# Reshaping a nanobody against a TOG domain

The starting design is a nanobody modelled against the XMAP215/Dis1/CLASP TOG domain-containing protein of Symbiochloris irregularis. It rests its first two binding loops, CDR1 and CDR2, on a mostly helical surface.

Target sequence, possibly one domain of the protein: MAERYQGGLLKAAKQLPLSEQVGHKDWEVRSQAYDGMVAACESAYGSNGAAFLEFGPLLAKTVGDDSARAVGKALDALQAYLLLTTSDQAARIAQPICEVIASGAGTLRHHISTVVHKVGIVCALFVELDQPDAVL

Starting nanobody: EVQLVESGGGLVQPGGSLRLSCAASGFTFSLHIMSWVRQAPGKGLEWVSYIFPSGRSANYADSVKGRFTISRDNSKNTLYLQMNSLRAEDTASYYCARIDQKKPYPDVWGQGTLVTVSS

Numbering is sequential along each chain and follows no antibody scheme. The binder's Ile33, Tyr50, Phe52 and Pro53 cover a hydrophobic patch formed by target Tyr45, Leu83 and Leu84, while polar CDR2 side chains meet target Asp35 and Glu42. All structures and binding effects described here come from computation, and none has been measured.

## CDR1 and CDR2 against the helices

What happens with Ser54→Tyr, at a binder serine that hydrogen-bonds to target Glu42?

The result is a large predicted loss, and the nanobody can no longer be placed reliably. The aromatic ring may be too bulky for this site.

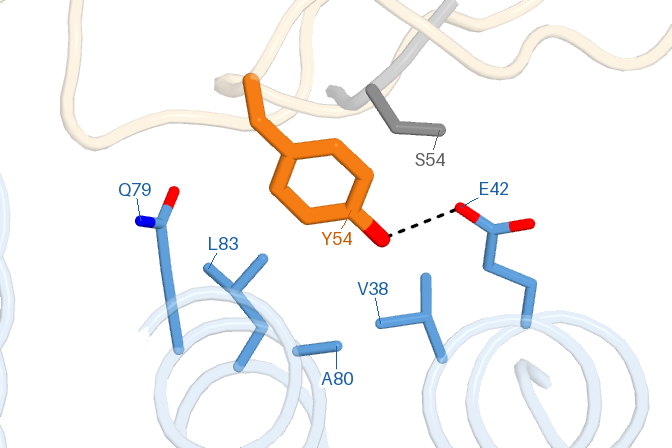
Ser54→Tyr near target Val38, Glu42 and Gln79, with the old side chain gray, the new one orange and target residues blue. Each close-up shows one of several predicted models, with close polar atoms joined by dashes; the discussion ignores those that don't recur across predictions.

How does the starting design respond to Leu31→Ile and Arg56→Ala, where the leucine lies against target Gln79 and Ile121 and the arginine forms a salt bridge with target Asp35?

The pair is predicted to be strongly deleterious and yields no dependable pose. Alanine cannot keep the salt bridge, and isoleucine branches closer to the backbone than leucine, so either could contribute.

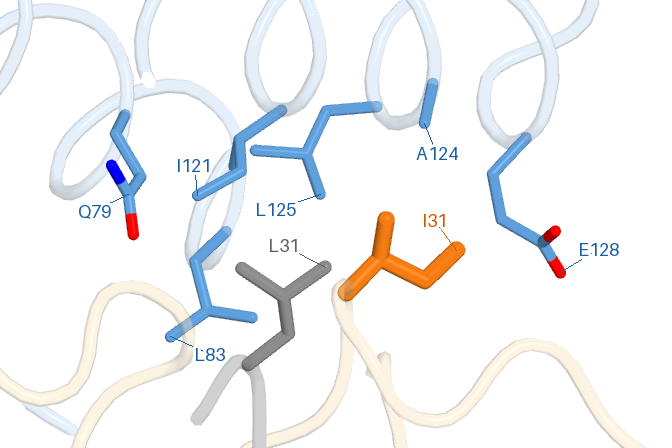
Leu31→Ile beside target Gln79, Ile121 and Leu125.

What about Ser30→Asn, Leu31→Met and Tyr50→Phe, given that Ser30 grazes target Gln79, Leu31 contacts target Gln79 and Ile121, and Tyr50 leans on target Tyr45?

The predicted effect is negative, so the starting design remains the best design so far. The modelled placement is too uncertain to show why.

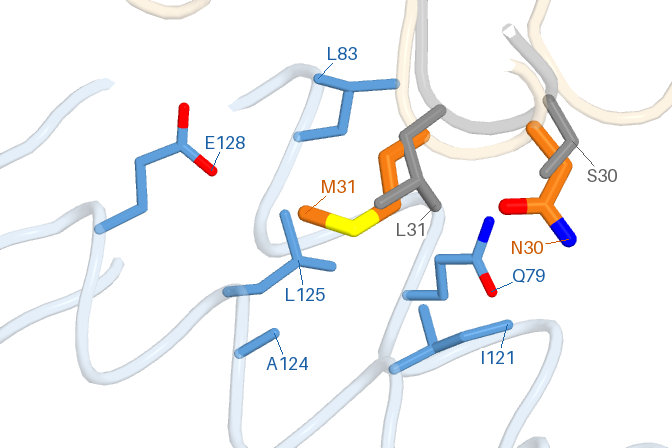
Leu31→Met and Ser30→Asn with target Gln79, Leu83 and Ile121.

What follows from Ser30→Asp and Ser54→Leu, which replace a faint contact with target Gln79 and the hydrogen bond to target Glu42?

This is a predicted gain, and both edits are carried forward. Asp30 hydrogen-bonds to target His117, makes a backbone hydrogen bond with target Gln79 and rests against target Ile121. Leu54 settles against target Val38 and Asp76. Elsewhere, binder Arg56 adds a salt bridge to target Asp76, binder Gln101 bonds to target Glu128, and binder Leu31 trades target Gln79 for Leu125. Polar anchoring at position 30 and nonpolar packing at 54 may both help, but their shares cannot be separated.

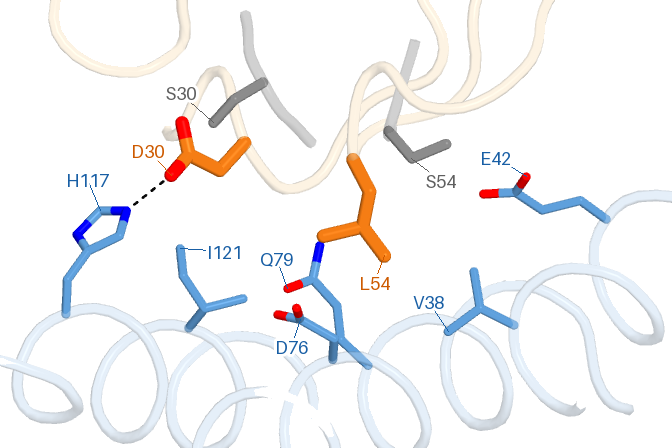
Ser54→Leu and Ser30→Asp with target Val38, Asp76, Gln79 and His117.

Does Tyr50→Trp make a difference where the binder's tyrosine meets target Tyr45?

It is predicted to be neutral and is not kept. Tryptophan only brushes that tyrosine, while binder Phe52 gains packing with target Leu83 and binder Gln101 with target Glu128. These shifts may cancel out.

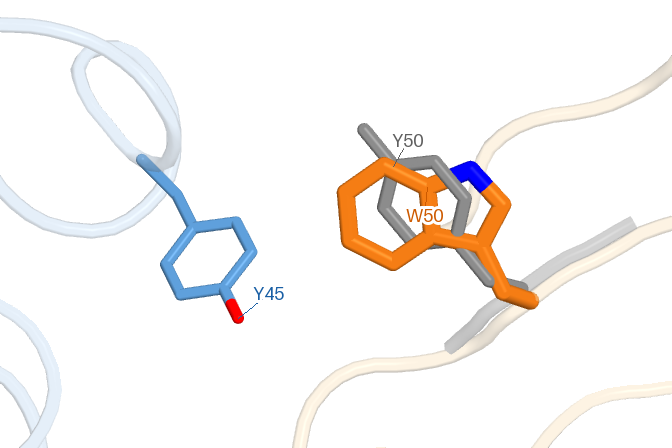
Tyr50→Trp next to target Tyr45.

How does Leu54→Arg fare, putting a positive charge where leucine touches target Val38 and Asp76?

The predicted effect is strongly negative, with no trustworthy pose. Despite the acidic residues nearby, the site seems to prefer a compact nonpolar group to a long charged one.

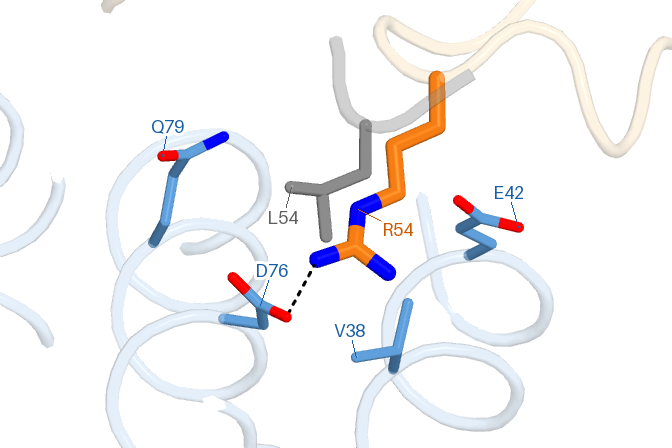
Leu54→Arg among target Val38, Glu42, Asp76 and Gln79.

## CDR3 and CDR2 around the hydrophobic patch

What does Gln101→Pro do in CDR3, where the glutamine hydrogen-bonds to target Glu128?

It is predicted to be beneficial and joins the best design so far. Pro101 nestles against target Leu83 and Leu84 and makes a backbone hydrogen bond with target Tyr45. Binder Lys102 now bonds to the backbone of target Leu82 and Leu83, although binder Tyr50 loses its packing with target Tyr45. Proline's rigid, nonpolar ring probably suits the patch and may also steady the loop.

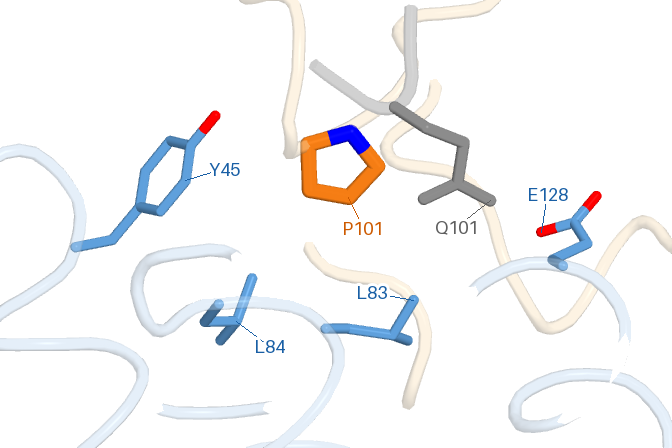
Gln101→Pro with target Tyr45, Leu83, Leu84 and Glu128.

What comes of Phe52→Leu and Leu54→Ile, when the phenylalanine spans target Glu42, Tyr45 and Leu84 and the leucine meets target Val38, Asp76 and Gln79?

A large predicted loss follows, and the binder's position becomes uncertain. Both replacements are still hydrophobic, which suggests that shape matters at one or both sites.

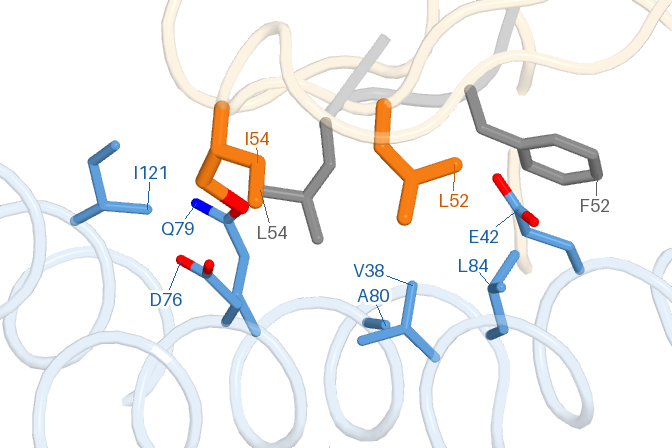
Leu54→Ile and Phe52→Leu near target Val38, Glu42, Asp76 and Leu84.

And if Leu54→Arg, at that same site, comes with Ser57→Asn, replacing a serine that hydrogen-bonds to target Glu42?

This variant is predicted to be strongly deleterious. Arg54 retains only target Val38, Asn57 scarcely reaches target Glu42, and binder Arg56 loses its salt bridge to target Asp35. Arg54 is the likelier cause, given its earlier result alone.

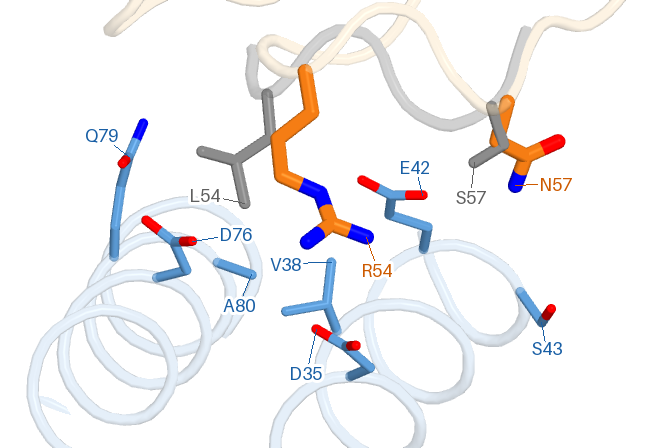
Leu54→Arg and Ser57→Asn with target Asp35, Val38, Glu42 and Asp76.

What is the effect of Thr28→Leu, Lys103→Glu and Pro104→Arg, where Thr28 skims target Ile121, Lys103 has no lasting target contact and Pro104 just reaches target Tyr45?

The predicted effect is positive, and all three edits enter the best design so far. Arg104 lies along target Tyr45 and hydrogen-bonds to the backbone of target Leu83, Leu84 and Thr85. Leu28 only grazes target His117 and Ala124, and Glu103 finds no steady partner. Backbone carbonyls exposed at a helix end suit arginine's hydrogen-bond donors, so Arg104 is a plausible source of the gain, though no variant isolates it.

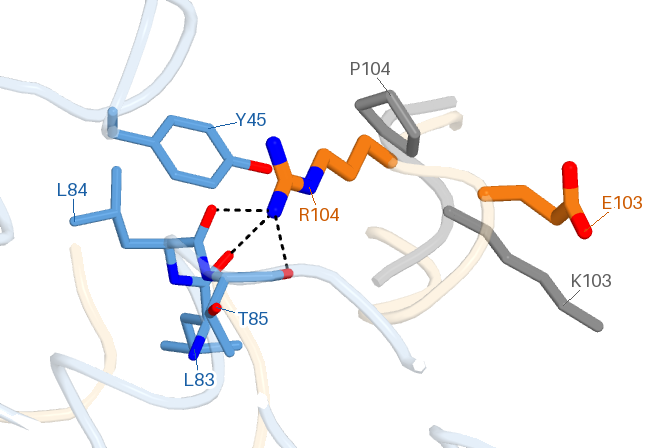
Pro104→Arg and Lys103→Glu with target Tyr45, Leu83, Leu84 and Thr85, the old binder laid onto the new pose.

How do Leu54→Phe, Ser57→Asn and Arg104→Met play out, replacing the leucine on target Val38 and Asp76, the serine on target Glu42 and the arginine at that helix end?

Together they bring a large predicted loss, and the pose shifts. Phe54 keeps leucine's partners and Asn57 still bonds to target Glu42, but Met104 sits against target Tyr45 and Gly46 without arginine's hydrogen bonds. Binder Asp30 also loses packing, and binder Arg56 parts from target Asp35. The missing bonds, the extra bulk at position 54 or both could be responsible, and a role for Asn57 remains possible.

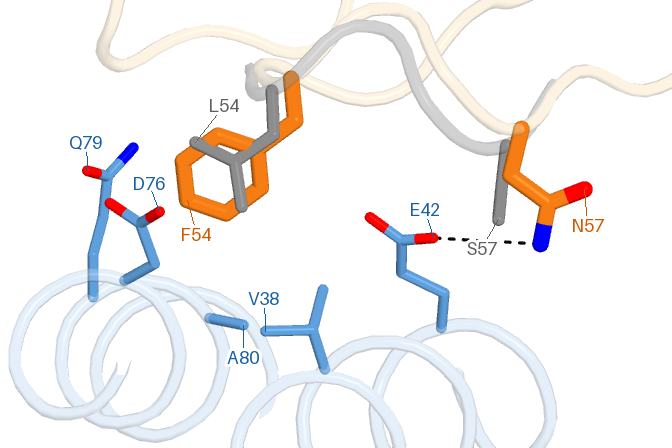
Leu54→Phe and Ser57→Asn beside target Val38, Glu42, Asp76 and Gln79.

## The salt bridges and their neighbours

What happens with Leu31→Ile, Arg56→Gly and Lys102→Gly, where Leu31 touches target Ile121, Ala124 and Leu125, Arg56 pairs with target Asp35 and Asp76, and Lys102 pairs with target Asp130?

The predicted effect is strongly negative. Ile31 keeps leucine's partners and Gly102 makes a backbone hydrogen bond with target Leu83, but the salt bridges vanish, as do binder Asp30's hydrogen bonds. Losing these polar anchors probably matters, and the glycines may loosen the loops.

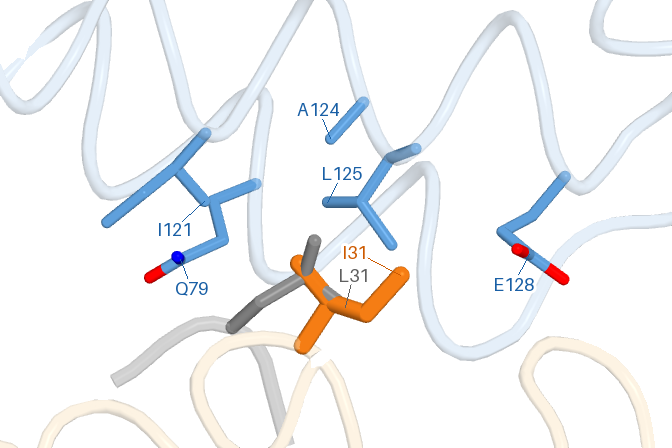
Leu31→Ile against target Ile121, Ala124, Leu125 and Glu128.

What does Arg56→Ser do alone, given that the arginine bridges target Asp35 and Asp76 but also sits near the positive target Lys73?

It gives a predicted loss. Ser56 hydrogen-bonds to target Glu42, which apparently cannot replace the salt bridges, even with any repulsion from target Lys73 relieved.

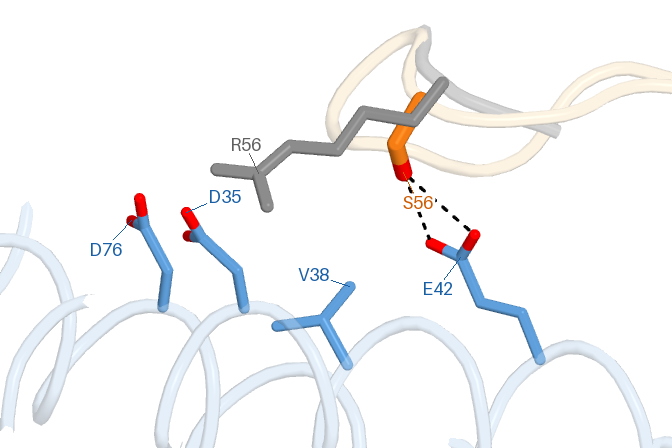
Arg56→Ser with target Asp35, Val38, Glu42 and Asp76.

Does Tyr105→Val matter, at a CDR3 position with no persistent target contact?

The edit is predicted to be neutral and is not carried forward. Valine makes no steady contact either, which likely explains the indifference.

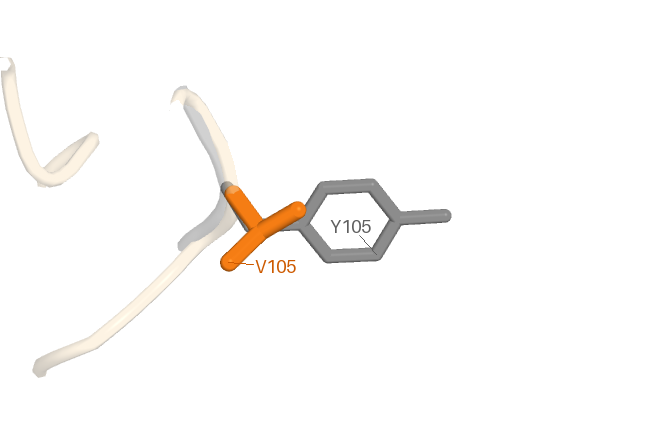
Tyr105→Val, with no target residue close enough to be drawn.

What results from Phe52→Asp, Pro53→Val and Leu54→Val, in a stretch that covers target Glu42 and Tyr45, then Leu83, then Val38 and Asp76?

The combination is predicted to be strongly deleterious, and no reliable pose emerges. Exchanging an aromatic ring for a negative charge beside target Glu42 is one likely problem, though the valines may also fit poorly.

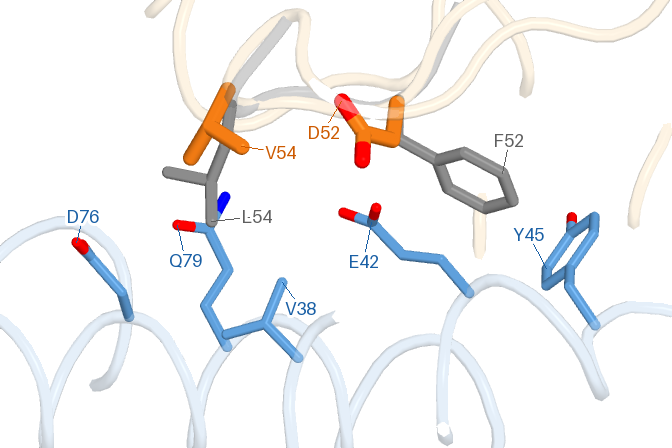
Leu54→Val and Phe52→Asp with target Val38, Glu42, Tyr45 and Asp76, the variant laid onto the earlier design's pose.

## The whole interface

The best design overall carries Thr28→Leu, Ser30→Asp, Ser54→Leu, Gln101→Pro, Lys103→Glu and Pro104→Arg. It shows a large predicted gain over the start, and its interface is modelled with confidence.

Final nanobody: EVQLVESGGGLVQPGGSLRLSCAASGFLFDLHIMSWVRQAPGKGLEWVSYIFPLGRSANYADSVKGRFTISRDNSKNTLYLQMNSLRAEDTASYYCARIDPKERYPDVWGQGTLVTVSS

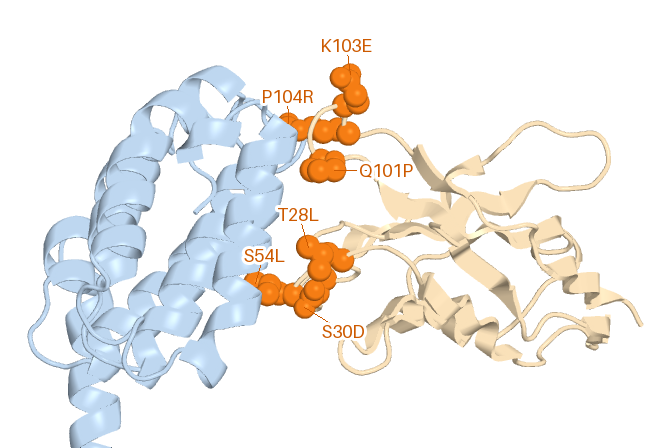
The final complex, with the target pale blue, the binder pale orange and the side chains that differ from the start as orange spheres.

The predictions favor well-fitted nonpolar packing supported by polar anchors. In CDR1, that means Asp30 bonding to target Gln79 and His117, with Leu31 against target Ile121, Ala124 and Leu125. In CDR2, it means aromatic Phe52 on target Tyr45, Pro53 on target Leu83, medium-sized Leu54 on target Val38, small polar Ser57 at target Glu42, and positive Arg56 at target Asp35 and Asp76. In CDR3, they favor rigid Pro101, now against target Leu125 and Glu128, with positive Lys102 at target Asp130 and Arg104 donating hydrogen bonds to the target backbone from Leu83 to Thr85.

The clearest predicted liabilities are tyrosine or arginine at binder position 54 and removal of the charge at 56. Replacing binder Leu31, Phe52, Ser57, Lys102 or Arg104 also looks risky, though that evidence comes only from combined edits. Binder positions 50 and 105 each tolerate a substitution, with no predicted benefit.